The binder covers a strongly basic surface of a YlxR domain-containing protein from the Terrabacteria group, where arginine-rich strands lie beside a small nonpolar patch and a glycine-containing loop.

Target sequence: MKKVPLRMCVVTRNREEKRNLLRIVKTPTGEIQVDTTGKLNGKGAYITKSKEVLEIAKKNKALDRALELEIPESIYEEIEKYI

Starting binder sequence: SARMKFIKAMYKFMKAKGVNFKMLDESEAWKYAKELLDNYADYYGFSKSQIKSFYNNFNEIFDEFMIYAEEMMALEQ

In silico complex, binder last:
């Protein structure tokens, strides 16, 4: 049985296939970016591609804790484009 | 390889810290890797260019790390 790469959603704490998750990266320069390729350098955190999960992330600040900085609203707006 | 040496070092380091690998997300793994490299890179003989490569490729390395960690946990059970 072939292992499929999994990552944990920082909101649900479930391990899921990467295709079901969106990666949010703090780059080496301290910028936050939505990473659709998996190739951006930096500290990554994943969330399930779900409006429900995104709303929870905004309320409980899961991404802010994971990346250790305040997530700009523009990033949440960008995330919505891929959900 | 230096990558495999780093992966093994991360496993040992995180295991000593009591990390639950089943609940480990990438951001947590990054934090432990940074602590390891900050304090022990010289011990492992990692050059600055190797350290940069580990950070630049961390997403891929974490995929490999989780496979290694799951295999090691199965053997230690």
């Amino acid at each position: 049985m072939k292992k499929v790469p999994l990552r944990m959603c920082v909101v649900t704490r479930n391990r899921e296939e990467k295709r079901n998750l969106l990666r949010i990266v703090k780059t080496p320069t301290g910028e936050i970016q939505v990473d659709t390729t998996g190739k951006l350098n930096g500290k990554g955190a994943y969330i399930t591609k779900s409006k429900e999960v995104l709303e929870i992330a905004k309320k409980n600040k899961a991404l802010d804790r994971a990346l250790e900085l305040e997530i700009p609203e523009s990033i949440y707006e960008e995330i919505e484009k891929y959900i | 390889s230096a990558r495999m040496k780093f992966i093994k070092a991360m496993y040992k380091f995180m295991k000593a810290k009591g990390v639950n690998f089943k609940m480990l997300d990438e951001s947590e793994a990054w934090k432990y890797a940074k602590e390891l490299l900050d304090n022990y890179a010289d011990y492992y003989g990692f050059s600055k260019s190797q350290i940069k490569s580990f950070y630049n490729n961390f997403n891929e390395i974490f995929d490999e790390f989780m496979i290694y960690a799951e295999e090691m946990m199965a053997l230690e059970q």

The binder meets this surface with its second and third helices and the loop before helix 2. All structures and binding outcomes here come from computational prediction, and none is measured. Each mutant is built on and compared with the parent sequence, the best design up to that point.

## Mutant 1: position 63

The mutation is D to H at position 63, in helix 3, where the aspartate forms salt bridges with target R7 and K18. Predicted affinity falls sharply. The mutant cannot be placed reliably on the target, probably because a mostly neutral histidine cannot replace the negative charge between these basic residues.

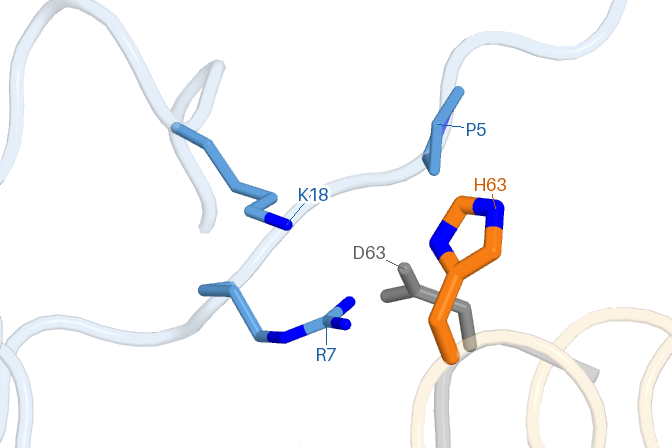
D to H at position 63 near target P5, R7 and K18, with the old side chain gray, the new one orange and target residues blue. Only one of the repeated predictions is pictured each time, with dashes for its possible hydrogen bonds; the text goes by what most predictions agree on, which may be fewer bonds.

## Mutant 2: positions 62 and 66

This mutant combines F to M at position 62 with M to F at position 66. Binder F62 rests against target R7, while binder M66 only grazes target R15. Predicted affinity is about the same, and neither mutation is kept. The new F66 takes over the packing against target R7 that M62 largely gives up, so the two may offset each other, though other contacts also shift.

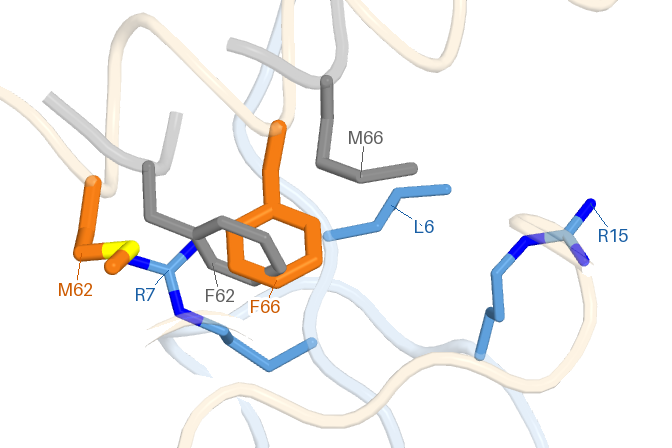
F to M at position 62 and M to F at position 66, with target L6, R7 and R15.

## Mutant 3: position 56

N to H at position 56 replaces a helix 3 residue that lies against target N41 and hydrogen bonds to it. Predicted affinity holds steady, and the parent sequence stays. Histidine makes both contacts too, suggesting that another modest-sized polar group can serve.

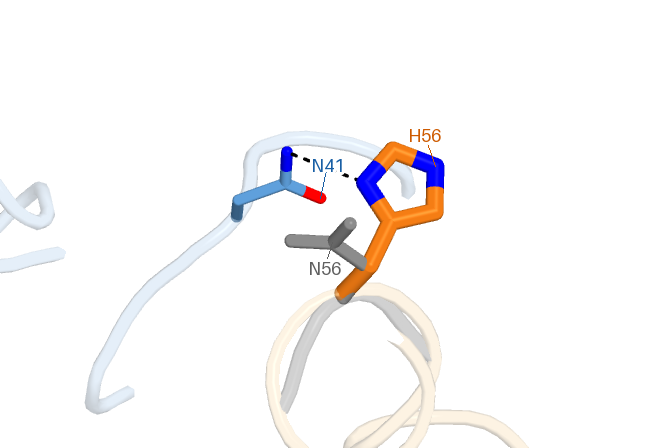
N to H at position 56, beside target N41.

## Mutant 4: position 27

S to I at position 27 alters a helix 2 serine that nestles against target K43 and A66 and shares a backbone-to-backbone hydrogen bond with target G44. Predicted affinity decreases. No dependable binding arrangement emerges; a branched side chain may not fit where the backbones come so close.

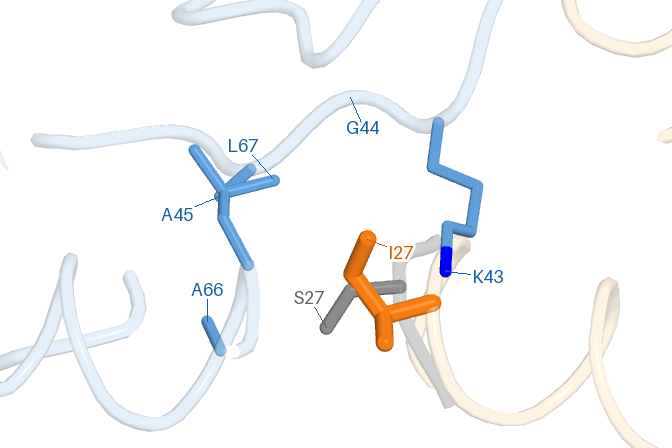
S to I at position 27, with target K43, G44 and A66.

## Mutant 5: position 30

W to Y at position 30 changes the helix 2 ring that covers target G42 and K43. Predicted affinity is essentially unchanged, and tryptophan is retained. Tyrosine covers the same residues, so a smaller aromatic ring seems adequate in this sequence.

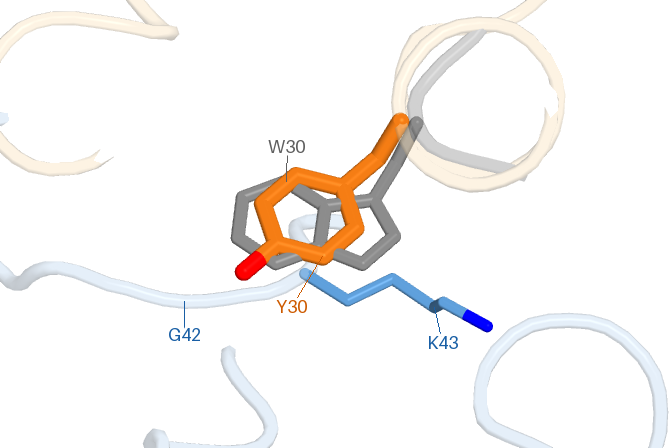
W to Y at position 30, against target G42 and K43.

## Mutant 6: position 63

D to Q at position 63 puts an amide in place of the acid paired with target R7 and K18. The mutation is predicted to diminish binding. The binder's placement becomes uncertain, as with histidine, which suggests that hydrogen bonding ability is no substitute for charge here.

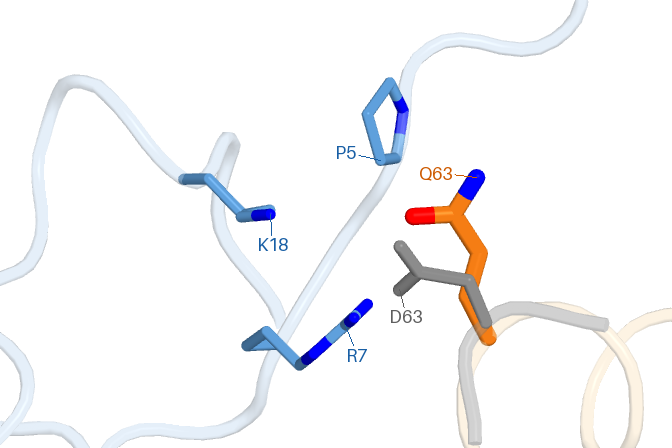
D to Q at position 63, with target P5, R7 and K18.

## Mutant 7: positions 4 and 59

M to E at position 4 accompanies N to S at position 59. Binder M4, in helix 1, has no consistent target contact. Binder N59, in helix 3, hydrogen bonds to target R7, Y46 and the G38 backbone, and leans on target R23. Predicted affinity hardly moves, and neither mutation is kept. E4 makes no steady contact either, and S59 retains only the bonds to target R7, so the asparagine's other contacts may contribute little.

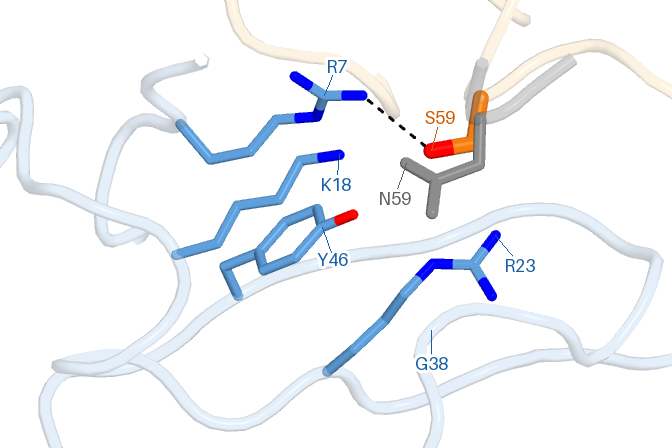
N to S at position 59, with target R7, R23, G38 and Y46.

## Mutant 8: positions 31 and 59

K to Q at position 31 comes with N to D at position 59. Binder K31, in helix 2, forms a salt bridge with target E68, while binder N59 touches target R7, R23, G38 and Y46. Predicted affinity rises, and this mutant becomes the parent sequence.

Binder Q31 now lies against target K43 and hydrogen bonds to it. Binder D59 forms salt bridges with target R7, K18 and R23 while keeping the bond to target Y46. Adding an acid to this basic cluster is a plausible explanation, but neither mutation is tested alone.

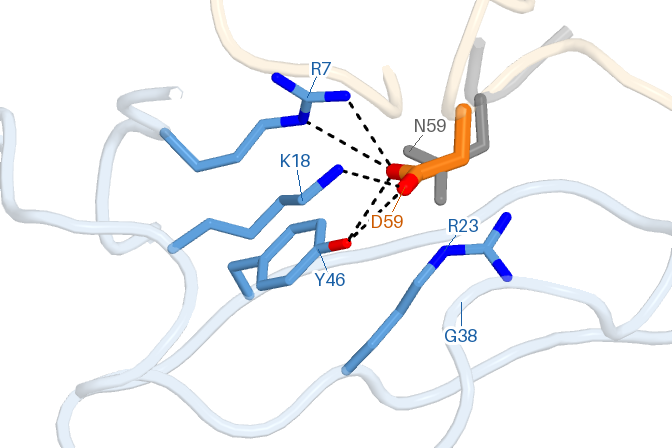
N to D at position 59, with target R7, K18, R23 and Y46.

## Mutant 9: position 30

W to Y at position 30 recurs in the new parent sequence, where tryptophan still covers target G42 and K43. Predicted affinity falls steeply, and no reliable complex is modelled. The contacts do not explain the difference from mutant 5; tolerance for tyrosine apparently depends on position 31, position 59 or both.

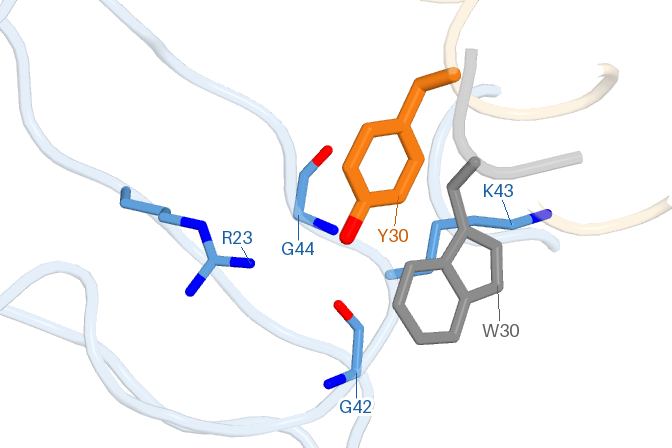
W to Y at position 30, laid onto the parent sequence's pose, with target G42, K43 and G44.

## Mutant 10: position 26

E to S at position 26 removes a helix 2 glutamate that forms salt bridges with target R7 and R23 and touches target G44. Predicted affinity increases, and the serine is carried forward. It hydrogen bonds to the target G44 backbone and sits against target Y46. With binder D59 already engaging both arginines, the glutamate may be redundant, and a small polar residue may fit better.

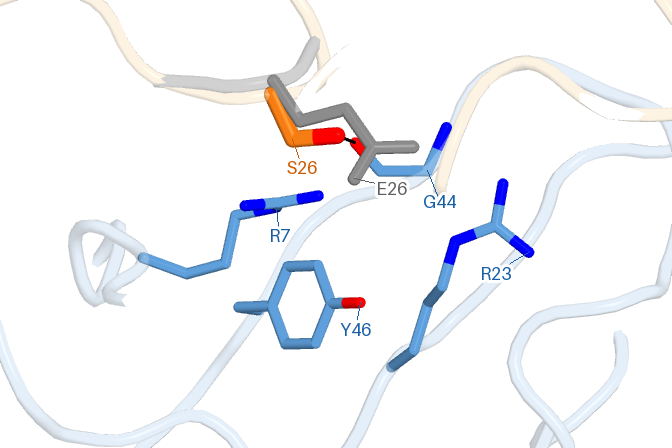
E to S at position 26, with target R7, R23, G44 and Y46.

## Mutant 11: position 27

S to E at position 27 replaces the serine beside target K43, G44 and A66. There is a large decrease in predicted affinity, and the binder finds no well-defined position. Isoleucine and glutamate differ chemically but both exceed serine in size, which points to limited space.

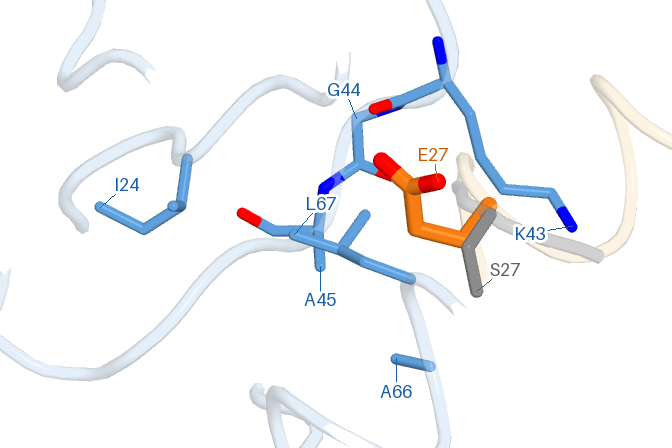
S to E at position 27, laid onto the parent sequence's pose, with target K43, G44 and A66.

## Mutant 12: position 22

K to E at position 22 reverses the charge of a loop residue that only brushes target M8 and R15. Predicted affinity stays level, and lysine remains. Glutamate is just as peripheral, which probably explains the indifference to charge.

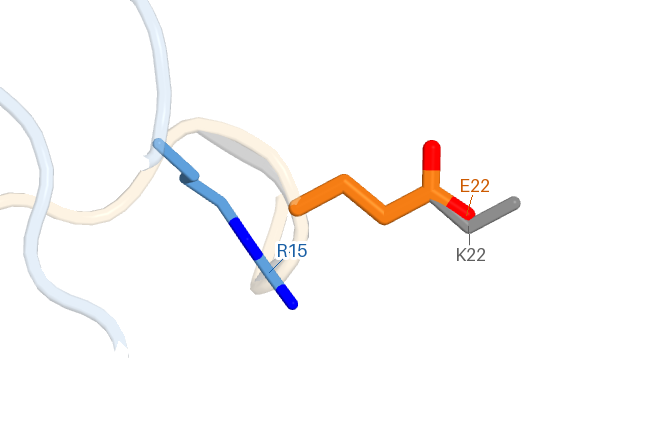
K to E at position 22, near target R15.

## Mutant 13: positions 27 and 59

S to N at position 27 is paired with D to L at position 59. The serine adjoins target K43, G44 and A66, and the aspartate engages target R7, K18, R23 and Y46. Together they are predicted to diminish binding greatly, and no trustworthy interface results. Crowding at position 27, loss of charge at position 59 or both could be responsible.

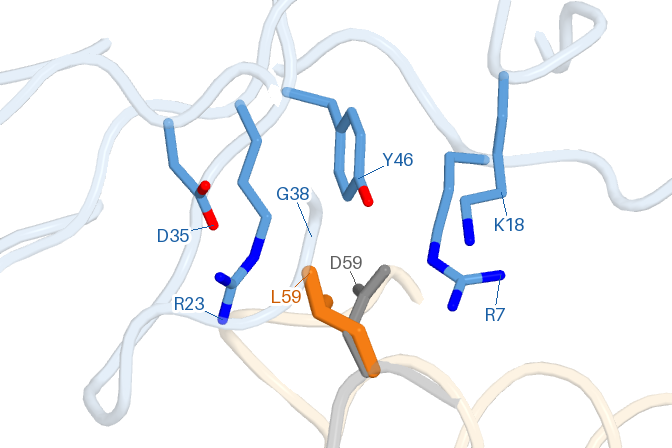
D to L at position 59, laid onto the parent sequence's pose, with target R7, K18, R23 and Y46.

## Mutant 14: position 56

N to W at position 56 replaces the hydrogen bonding partner of target N41. Predicted affinity falls by a wide margin. Tryptophan touches that residue without bonding to it. Since histidine keeps the bond and is tolerated in the starting sequence, the lost bond or the extra bulk is the likely cause.

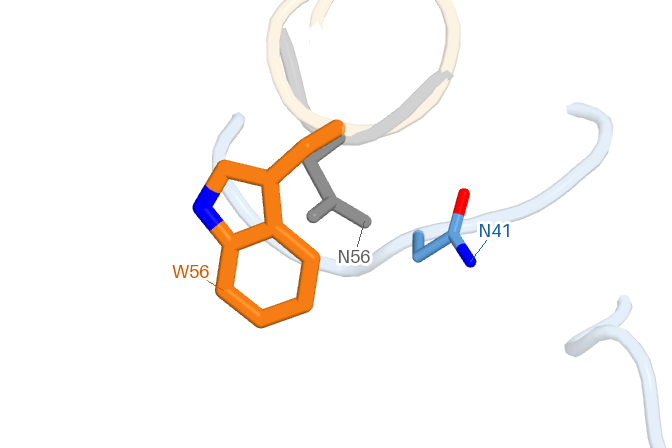
N to W at position 56, beside target N41.

## Mutant 15: positions 22 and 25

K to R at position 22 joins D to M at position 25, both in the loop. The lysine skims target M8 and R15, while the aspartate lies over target M8 and V10 and forms a salt bridge with target R13. Predicted affinity decreases sharply.

Binder R22 stays peripheral. Binder M25 touches the same residues as the aspartate but lacks the salt bridge, and binder M23 loses its backbone hydrogen bond to target R13. Weaker anchoring to that arginine seems the likeliest reason, although the two mutations are not separated.

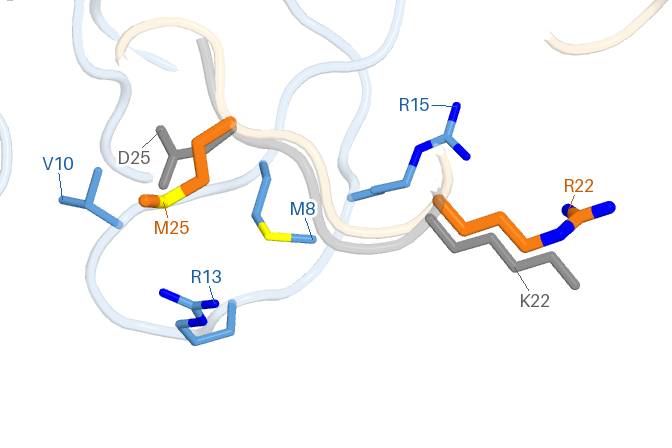
K to R at position 22 and D to M at position 25, with target M8, V10, R13 and R15.

## Mutant 16: position 70

E to K at position 70 reverses a helix 3 charge that pairs with target K3 in the parent sequence (and with target R15 at the start). Predicted affinity falls heavily. The modelled complex is unreliable, plausibly because attraction to these basic residues turns into repulsion.

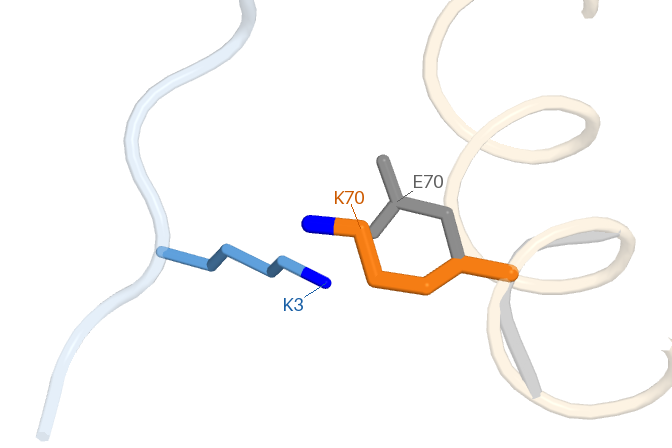
E to K at position 70, laid onto the parent sequence's pose, with target K3.

## Mutant 17: position 62

F to L at position 62 replaces the ring resting against target R7. The mutation is predicted to boost binding and is kept. Leucine rests against the same arginine, so the contacts offer no clear explanation; its compact, branched shape may simply fit better.

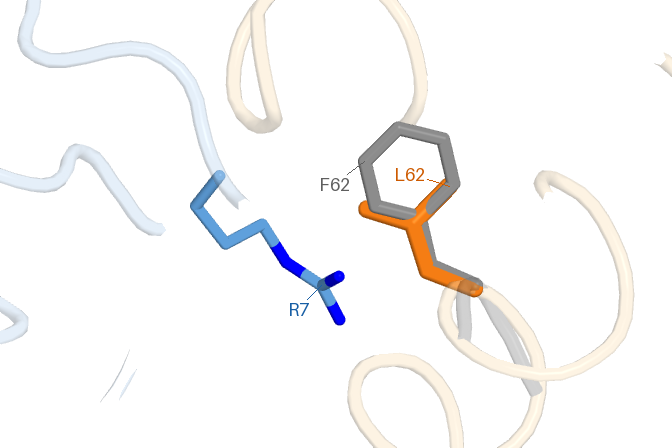
F to L at position 62, against target R7.

## The resulting design

Mutant 17 is the best design overall, with predicted affinity far above that of the start and a confidently modelled interface. It carries E to S at position 26, K to Q at position 31, N to D at position 59 and F to L at position 62.

Final binder sequence: SARMKFIKAMYKFMKAKGVNFKMLDSSEAWQYAKELLDNYADYYGFSKSQIKSFYNNFDEILDEFMIYAEEMMALEQ

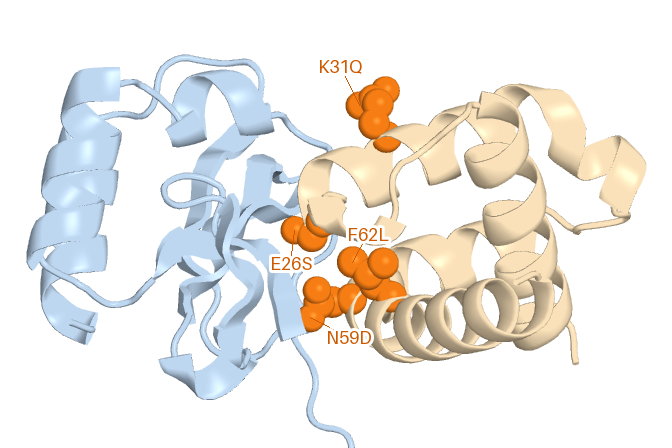
The final complex, with the target pale blue, the binder pale orange and side chains that differ from the start as orange spheres.

The predictions favor well-placed acids on binder helix 3: D59 and D63 facing the target cluster of R7, K18 and R23, and E70 near target K3. In the binder loop they favor keeping D25 opposite target R13. The evidence for positions 25 and 59 comes only from double mutants. Negative charge is not favored everywhere, since it adds nothing evident at position 22 and serine outperforms glutamate at position 26 with D59 present.

Along target N41 to Y46, the predictions favor small serines at binder positions 26 and 27, tryptophan at 30 and a modest-sized hydrogen bonding residue at 56. Glutamine at 31 is favored in combination with D59, and leucine at 62 suits packing against target R7. The changes to avoid are larger side chains at 27, loss of the acid at 63, lysine at 70 and tryptophan at 56. Tyrosine at 30 also calls for caution, because its predicted effect goes from neutral to strongly harmful once binder Q31 and D59 are in place.